The surface that the binder covers is mostly strand, with adjoining loops and a little helix, and it mixes hydrophobic side chains with glutamates. It belongs to a PH domain-containing protein from Flavobacteriaceae, possibly to one domain of a longer chain. The binder is an antibody Fv, numbered sequentially along each chain rather than by an antibody convention.

Target: MEERKKWLDAVEKFRIDINTIVICPHCEKGNLIVNDVAFDESEINKGGERFIECLTCGKFEIVLYRRPPENWYSKNNTNGLS

Starting design: VH: QVQLQESGPGLVKPSETLSLTCTVSGFSRKIYFDHWVRQAPGKGLEWLGVIFQNGIANYNTPFTSRLTISVDTSKNQFSLKLSSVTAADTAVYYCARYELTSGMHWGQGTLVTVSS VL: EIVLTQSPDFQSVTPKEKVTITCRASQSVDYKLHWYQQKPDQSPKLLIKHIDELVSGIPSRFSGSGSGTDFTLTINSLEAEDAATYYCQQWGDSPITFGQGTKLEIK

In silico complex, binder last:
Amino acid sequence: MEERKKWLDAVEKFRIDINTIVICPHCEKGNLIVNDVAFDESEINKGGERFIECLTCGKFEIVLYRRPPENWYSKNNTNGLS
Amino acid sequence: QVQLQESGPGLVKPSETLSLTCTVSGFSRKIYFDHWVRQAPGKGLEWLGVIFQNGIANYNTPFTSRLTISVDTSKNQFSLKLSSVTAADTAVYYCARYELTSGMHWGQGTLVTVSS
Amino acid sequence: EIVLTQSPDFQSVTPKEKVTITCRASQSVDYKLHWYQQKPDQSPKLLIKHIDELVSGIPSRFSGSGSGTDFTLTINSLEAEDAATYYCQQWGDSPITFGQGTKLEIK
Repeated sequence: MEERKKWLDAVEKFRIDINTIVICPHCEKGNLIVNDVAFDESEINKGGERFIECLTCGKFEIVLYRRPPENWYSKNNTNGLS
Repeated sequence: QVQLQESGPGLVKPSETLSLTCTVSGFSRKIYFDHWVRQAPGKGLEWLGVIFQNGIANYNTPFTSRLTISVDTSKNQFSLKLSSVTAADTAVYYCARYELTSGMHWGQGTLVTVSS
Repeated sequence: EIVLTQSPDFQSVTPKEKVTITCRASQSVDYKLHWYQQKPDQSPKLLIKHIDELVSGIPSRFSGSGSGTDFTLTINSLEAEDAATYYCQQWGDSPITFGQGTKLEIK
């Protein structure tokens, strides 16, 4: 139950600031990373799922967004902008 | 559409290692998770574990000492090794791929019998 | 670990009748509750994902509902081909767990 609460807190932190650093709630060793996958990649603002995972232990959380946050696909977009 | 097929020996002696491979073919989404699930005769479904595309695996707690799941992404395959088997490990073993946003696709299953 | 308890374990049903199968979770699973159909000697088949989202190709007589810890699969006019075992499954928390199954038979 405590770990589940930490995962929910991480989801909210990323919704607010995609660049926040969050330590994995399970292993406490790795940082979480975010990947967004739209239901329809030709219309990404129609929603999809945000995948949040720890590359160290493999634990993760999946969040359904029908109305995605403003930072949706910001980590997945590398159109040459720095 | 993604297709999954289990392969491996159908008969394993007690105390030996059960070894299965799942070969995945067809189109797949960018983010997916590969699972092993089993079903003892007349019983329900039991999740064994998952492996991520980066090779990290998570196992159901009862199996952490005996189970290894591995992946070969270049061959689009993932594998299961379950050591020190007993008759209680007799089951149909399913491989499955969960594709983010799209859902779970299952193999046809393979019966593995543990018998002397 | 989240335990899923289905009800009933078994039901013998007349064609064209409405069937209701329930799934109760020991903890909230958010939206990550899914339903599978398994016919004898076949692999499980996903019917409904995310509580109430009918999978493409599944007949509209199947529907899902619920929230929190209480979930329902409904078959609104049973067909003979719907005789199978039905499982709920959650991935709201690890490990993945399934309900014990509900077997439907035709009278």

Every structure and binding outcome here is computed, not measured. Each step edits the working design, the best so far, and is compared with it.

## Step 1

Problem: What happens with threonine in place of heavy-chain Phe52 and tyrosine in place of heavy-chain Leu100?

Solution: The pair is predicted to diminish binding sharply and is dropped. Phe52 normally rests against target Gly58 and Phe60, and Leu100 against target Val37, Glu49 and Ile62. The variant cannot be placed reliably, and either edit could be responsible.

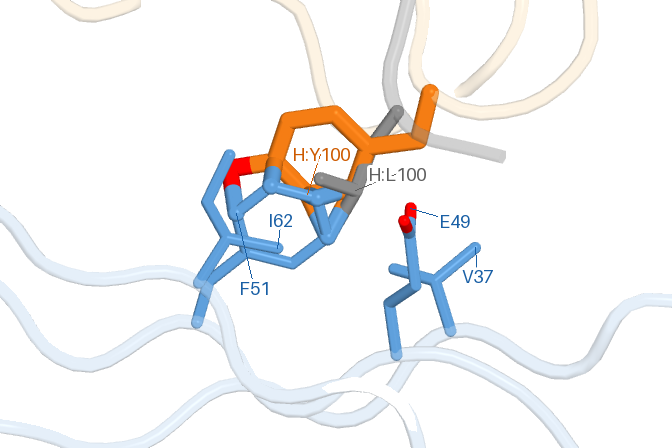
Tyrosine (orange) in place of heavy-chain Leu100 (gray), with target Val37, Glu49, Phe51 and Ile62 (blue). Only one of the repeated predictions is pictured each time, with dashes for its possible hydrogen bonds; the description keeps to bonds found in a majority of the models.

## Step 2

Problem: What about lysine in place of both heavy-chain Thr101 and light-chain His50?

Solution: This variant is less likely to bind, by the model, so neither edit stays. Thr101 fits against target Val37, Phe39 and Glu49, with a backbone hydrogen bond to that glutamate, which His50 only grazes. Lysines might seem suited to an acidic neighbour, but no dependable pose emerges.

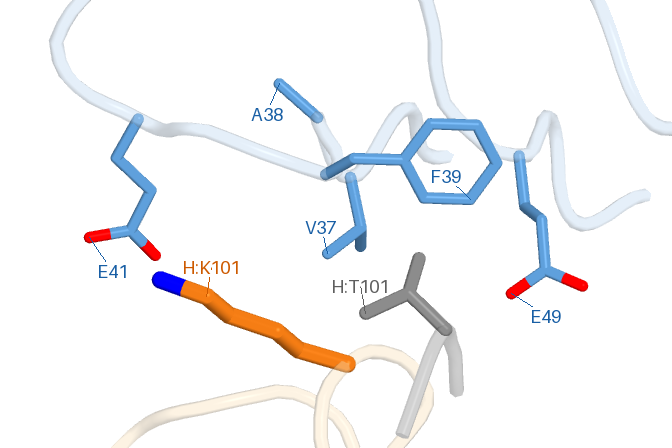
Lysine in place of heavy-chain Thr101, with target Val37, Phe39 and Glu49.

## Step 3

Problem: How do leucine in place of heavy-chain Phe33 and tyrosine in place of light-chain Trp91 fare?

Solution: Predicted binding is about unchanged, and the working design stands. Leucine keeps the contact with target Phe51 and adds Phe60. Tyrosine leaves target Phe60 for Ile62 and hydrogen-bonds to Glu49. Gains and losses may cancel.

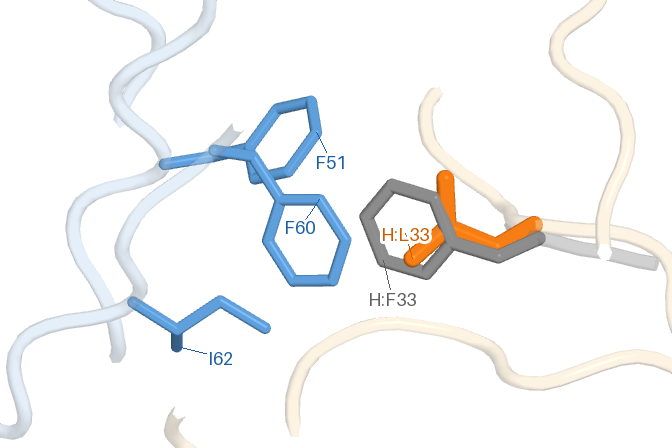
Leucine in place of heavy-chain Phe33, with target Phe51, Phe60 and Ile62.

## Step 4

Problem: What does leucine in place of heavy-chain Thr101 do alone?

Solution: The modelled interface deteriorates, so threonine stays. No trustworthy pose shows why, but leucine may fit poorly in threonine's space beside target Val37, Phe39 and Glu49.

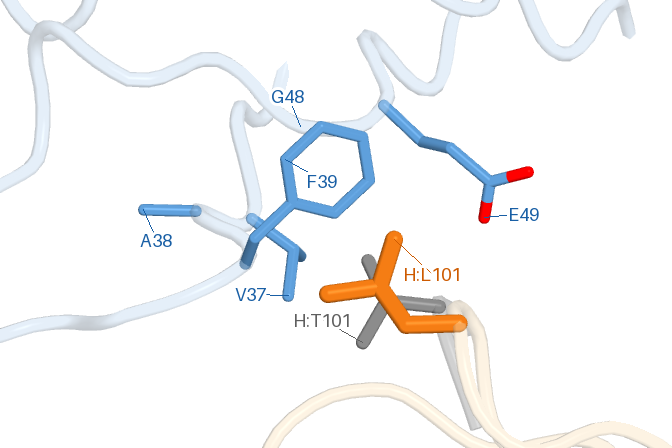
Leucine in place of heavy-chain Thr101, with target Val37, Phe39 and Glu49.

## Step 5

Problem: What follows from tyrosine in place of heavy-chain Gln53 and arginine in place of heavy-chain Ile56?

Solution: The pair is predicted to boost binding and joins the working design. Where glutamine has no lasting contact, tyrosine lies against target Phe51 and Glu53, hydrogen-bonding to the latter. Arginine trades isoleucine's packing against target Leu55 and Thr56 for hydrogen bonds to their backbone, and stretches along Cys57 and Gly58. Elsewhere, light-chain Asp30 gains a salt bridge to target Arg4. Combining packing with hydrogen bonding plausibly helps, though neither edit is isolated.

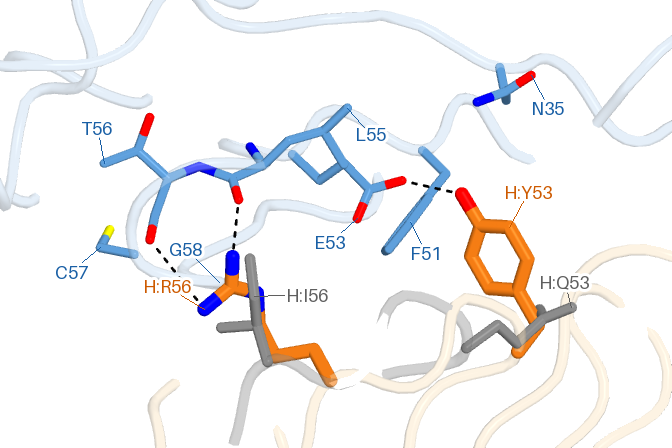
Tyrosine and arginine in place of heavy-chain Gln53 and Ile56, with target Phe51, Glu53 and Leu55 through Gly58.

## Step 6

Problem: What comes of glutamine in place of heavy-chain Arg29 and lysine in place of heavy-chain Arg56?

Solution: By the model, the variant is less likely to bind, and it is discarded. Glutamine merely brushes target Val37, losing arginine's salt bridge to target Glu41 and hydrogen bond to the Ala38 backbone. Lysine retains only the bond to the target's Thr56 backbone. Either loss could matter.

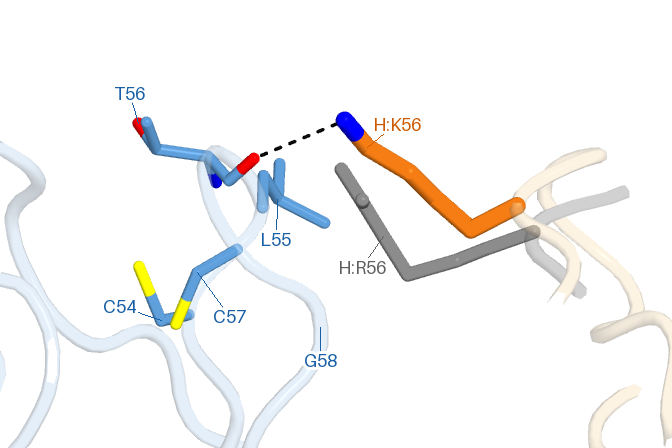
Lysine in place of heavy-chain Arg56, with target Cys54 through Gly58.

## Step 7

Problem: How does phenylalanine in place of heavy-chain Thr101 fare?

Solution: It is predicted to diminish binding and is dropped. The ring makes no stable contact to replace threonine's. The binder shifts, and heavy-chain Arg29 loses target Ala38 and Glu41, suggesting that the ring is too bulky for the original arrangement.

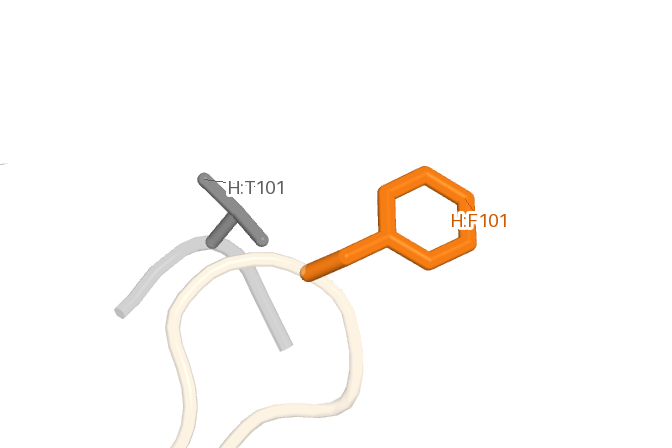
Phenylalanine in place of heavy-chain Thr101, with the old binder laid onto the new pose and no target residue near enough to draw.

## Step 8

Problem: What about lysine in place of heavy-chain Arg56, now with aspartate in place of light-chain His50?

Solution: The modelled interface holds roughly level, and neither edit is adopted. Lysine loses arginine's hydrogen bonds and just skims target Cys57 and Gly58. Aspartate replaces histidine's faint contacts with a negative charge near target Glu49. Light-chain Trp91 gains target Ile62, but the contacts do not readily explain the tolerance.

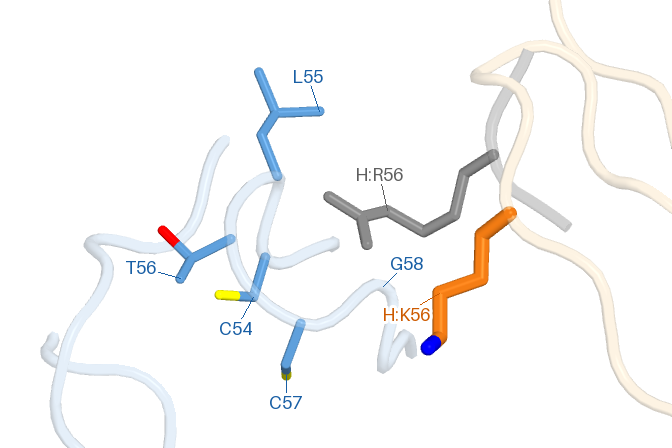
Lysine in place of heavy-chain Arg56, with target Cys54 through Gly58.

## Step 9

Problem: What is the effect of glycine in place of heavy-chain Thr101?

Solution: The modelled interface deteriorates, and threonine remains. The backbone hydrogen bond to target Glu49 survives, but packing against target Val37, Phe39, Gly48 and Glu49 disappears. Threonine's side chain therefore seems to contribute by filling this space.

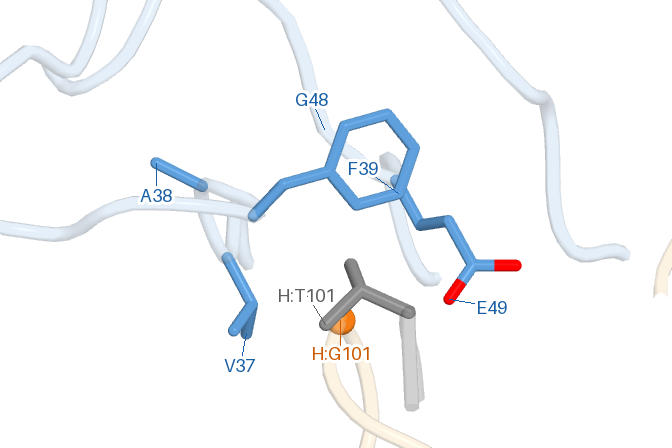
Glycine in place of heavy-chain Thr101, with target Val37, Phe39, Gly48 and Glu49.

## Step 10

Problem: What do tyrosine in place of heavy-chain Arg29 and phenylalanine in place of heavy-chain Ile31 do?

Solution: The variant is far less likely to bind, by the model, and is set aside. Its pose is uncertain. The edits remove arginine's link to target Glu41 and put a ring where isoleucine meets target Asn35, Val37 and Phe51, possibly crowding that patch.

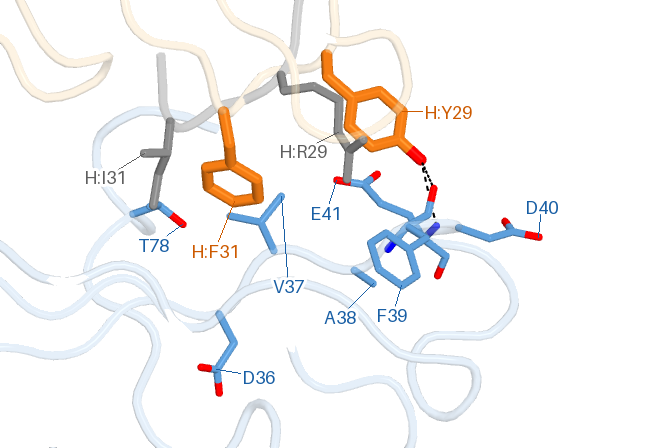
Tyrosine and phenylalanine in place of heavy-chain Arg29 and Ile31, with target Asp36 through Glu41.

## Step 11

Problem: And serine in place of heavy-chain Ile31, with valine in place of heavy-chain Phe33?

Solution: Together they are predicted to diminish binding greatly, so both are dropped. Both original residues touch target Phe51. Smaller side chains may leave its ring poorly covered, although there is no reliable structure to check.

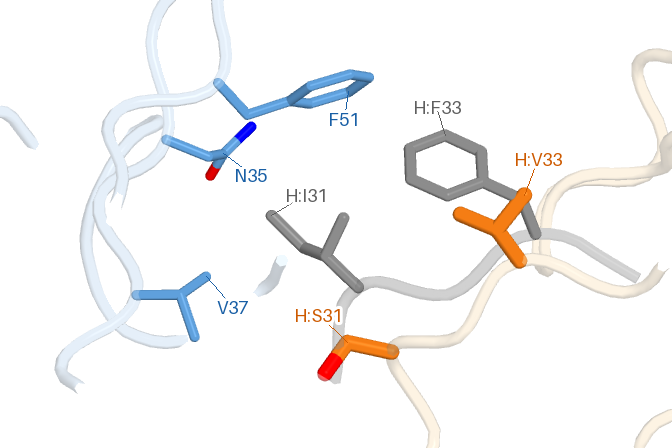
Serine and valine in place of heavy-chain Ile31 and Phe33, laid onto the earlier pose, with target Asn35, Val37 and Phe51.

## Step 12

Problem: What results from tryptophan in place of heavy-chain Phe33 and phenylalanine in place of heavy-chain Asn54?

Solution: The modelled interface deteriorates severely, and the working design stands. No convincing pose emerges. Phenylalanine's side chain cannot replace asparagine's hydrogen bonding, here to target Glu53, and tryptophan may be too large for the contact with target Phe51.

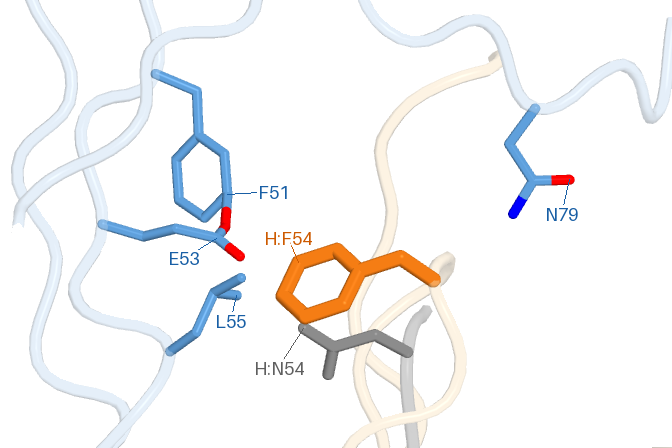
Phenylalanine in place of heavy-chain Asn54, with target Phe51, Glu53 and Leu55.

## Step 13

Problem: How do aspartate in place of heavy-chain Ile31 and arginine in place of heavy-chain Asn54 fare?

Solution: Binding becomes much less likely, by the model, and neither is kept. Arginine could in principle take over asparagine's partner, target Glu53, but a charge in isoleucine's spot beside target Val37 and Phe51 is probably costly. With the pose unresolved, this remains inference.

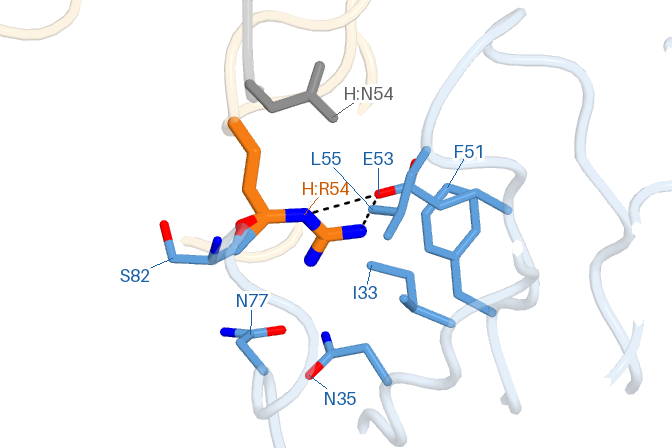
Arginine in place of heavy-chain Asn54, with target Phe51, Glu53 and Leu55.

## Step 14

Problem: What does arginine in place of heavy-chain Ser102 do?

Solution: The modelled interface improves, and the working design takes the arginine. Neither residue touches the target consistently here, so the contacts do not explain the gain.

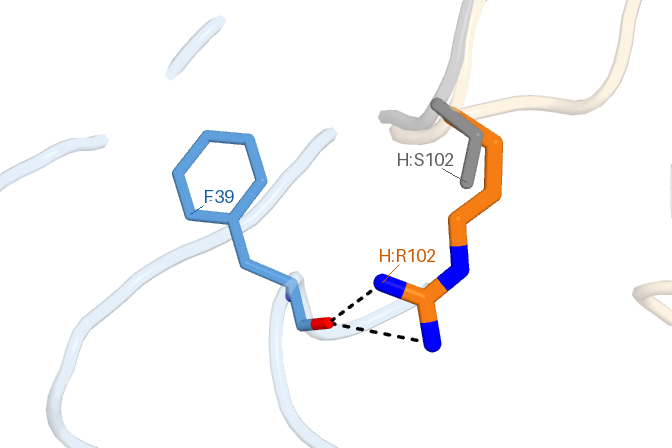
Arginine in place of heavy-chain Ser102, with target Phe39.

## Step 15

Problem: What happens with isoleucine in place of heavy-chain Arg29 and proline in place of heavy-chain Lys30?

Solution: This variant is more likely to bind, by the model, and becomes the working design. Isoleucine exchanges arginine's links to target Ala38 and Glu41 for hydrophobic contact with Val37. Proline gives up lysine's glancing contacts but may stiffen the loop. Heavy-chain Arg102 now hydrogen-bonds to the target's Ala38 backbone, perhaps compensating. Light-chain His50 settles against target Ile62, while light-chain Lys32 loses its salt bridge to target Glu61. The credit cannot be divided between the edits.

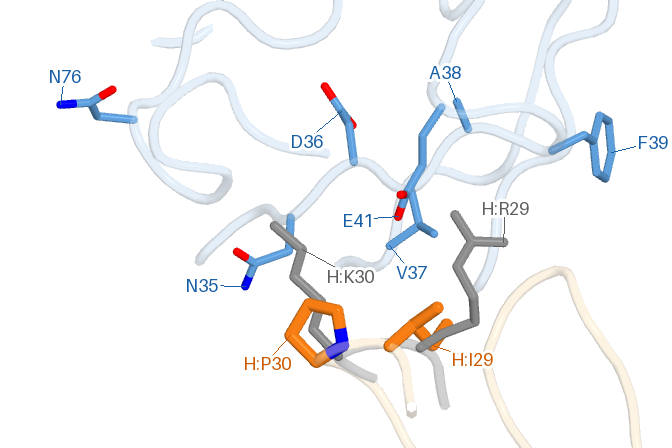
Isoleucine and proline in place of heavy-chain Arg29 and Lys30, with target Val37, Ala38 and Glu41.

## Step 16

Problem: What about alanine in place of light-chain Tyr31 and glutamine in place of light-chain Lys32?

Solution: The pair is predicted to diminish binding and is dropped. Tyrosine's packing and hydrogen bonds with target Glu61 and Ile62 vanish, as do lysine's with target Phe60. In a shifted pose, alanine meets target Leu64, while glutamine touches target Ile62 and hydrogen-bonds to Glu49, apparently an insufficient return.

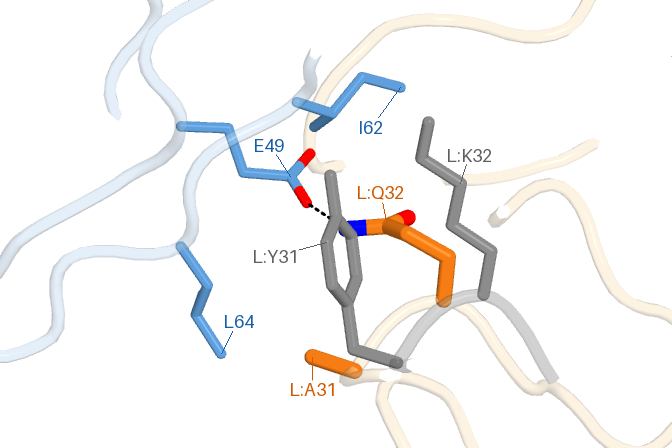
Alanine and glutamine in place of light-chain Tyr31 and Lys32, with the old binder laid onto the new pose, beside target Glu49, Ile62 and Leu64.

## What the target wants

The best design carries the edits of steps 5, 14 and 15. It has a confidently predicted interface and is far more likely to bind than the start, by the model.

Final design: VH: QVQLQESGPGLVKPSETLSLTCTVSGFSIPIYFDHWVRQAPGKGLEWLGVIFYNGRANYNTPFTSRLTISVDTSKNQFSLKLSSVTAADTAVYYCARYELTRGMHWGQGTLVTVSS VL: EIVLTQSPDFQSVTPKEKVTITCRASQSVDYKLHWYQQKPDQSPKLLIKHIDELVSGIPSRFSGSGSGTDFTLTINSLEAEDAATYYCQQWGDSPITFGQGTKLEIK

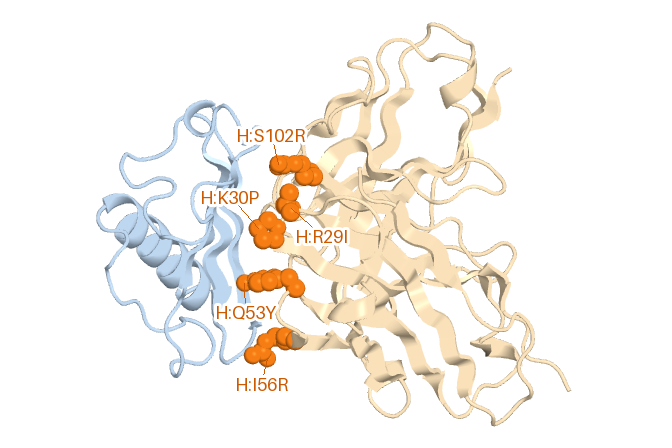
The final complex, with the target pale blue, the binder pale orange and side chains that differ from the start as orange spheres.

The predictions favor hydrophobic cover over target Val37, Phe51, Phe60 and Ile62, supplied by aliphatic heavy-chain Ile29, Ile31 and Leu100, aromatic heavy-chain Phe33 and Phe52, and light-chain Trp91. At heavy-chain position 101, they prefer compact threonine to leucine, phenylalanine or glycine.

Around that core, they favor residues that both pack and hydrogen-bond: heavy-chain Tyr53 at target Glu53, heavy-chain Arg56 along the target's Thr56 loop, and light-chain Tyr31 and Lys32 along target Phe60 through Ile62. Heavy-chain Arg102 is favored on its own, and heavy-chain Ile29 and Pro30 as a pair.

They disfavor variants that make heavy-chain Ile31 aromatic, small or charged, replace heavy-chain Asn54 with something bulky, or change heavy-chain Phe52 and Leu100 together. These warnings all come from paired edits, so each position's share remains uncertain.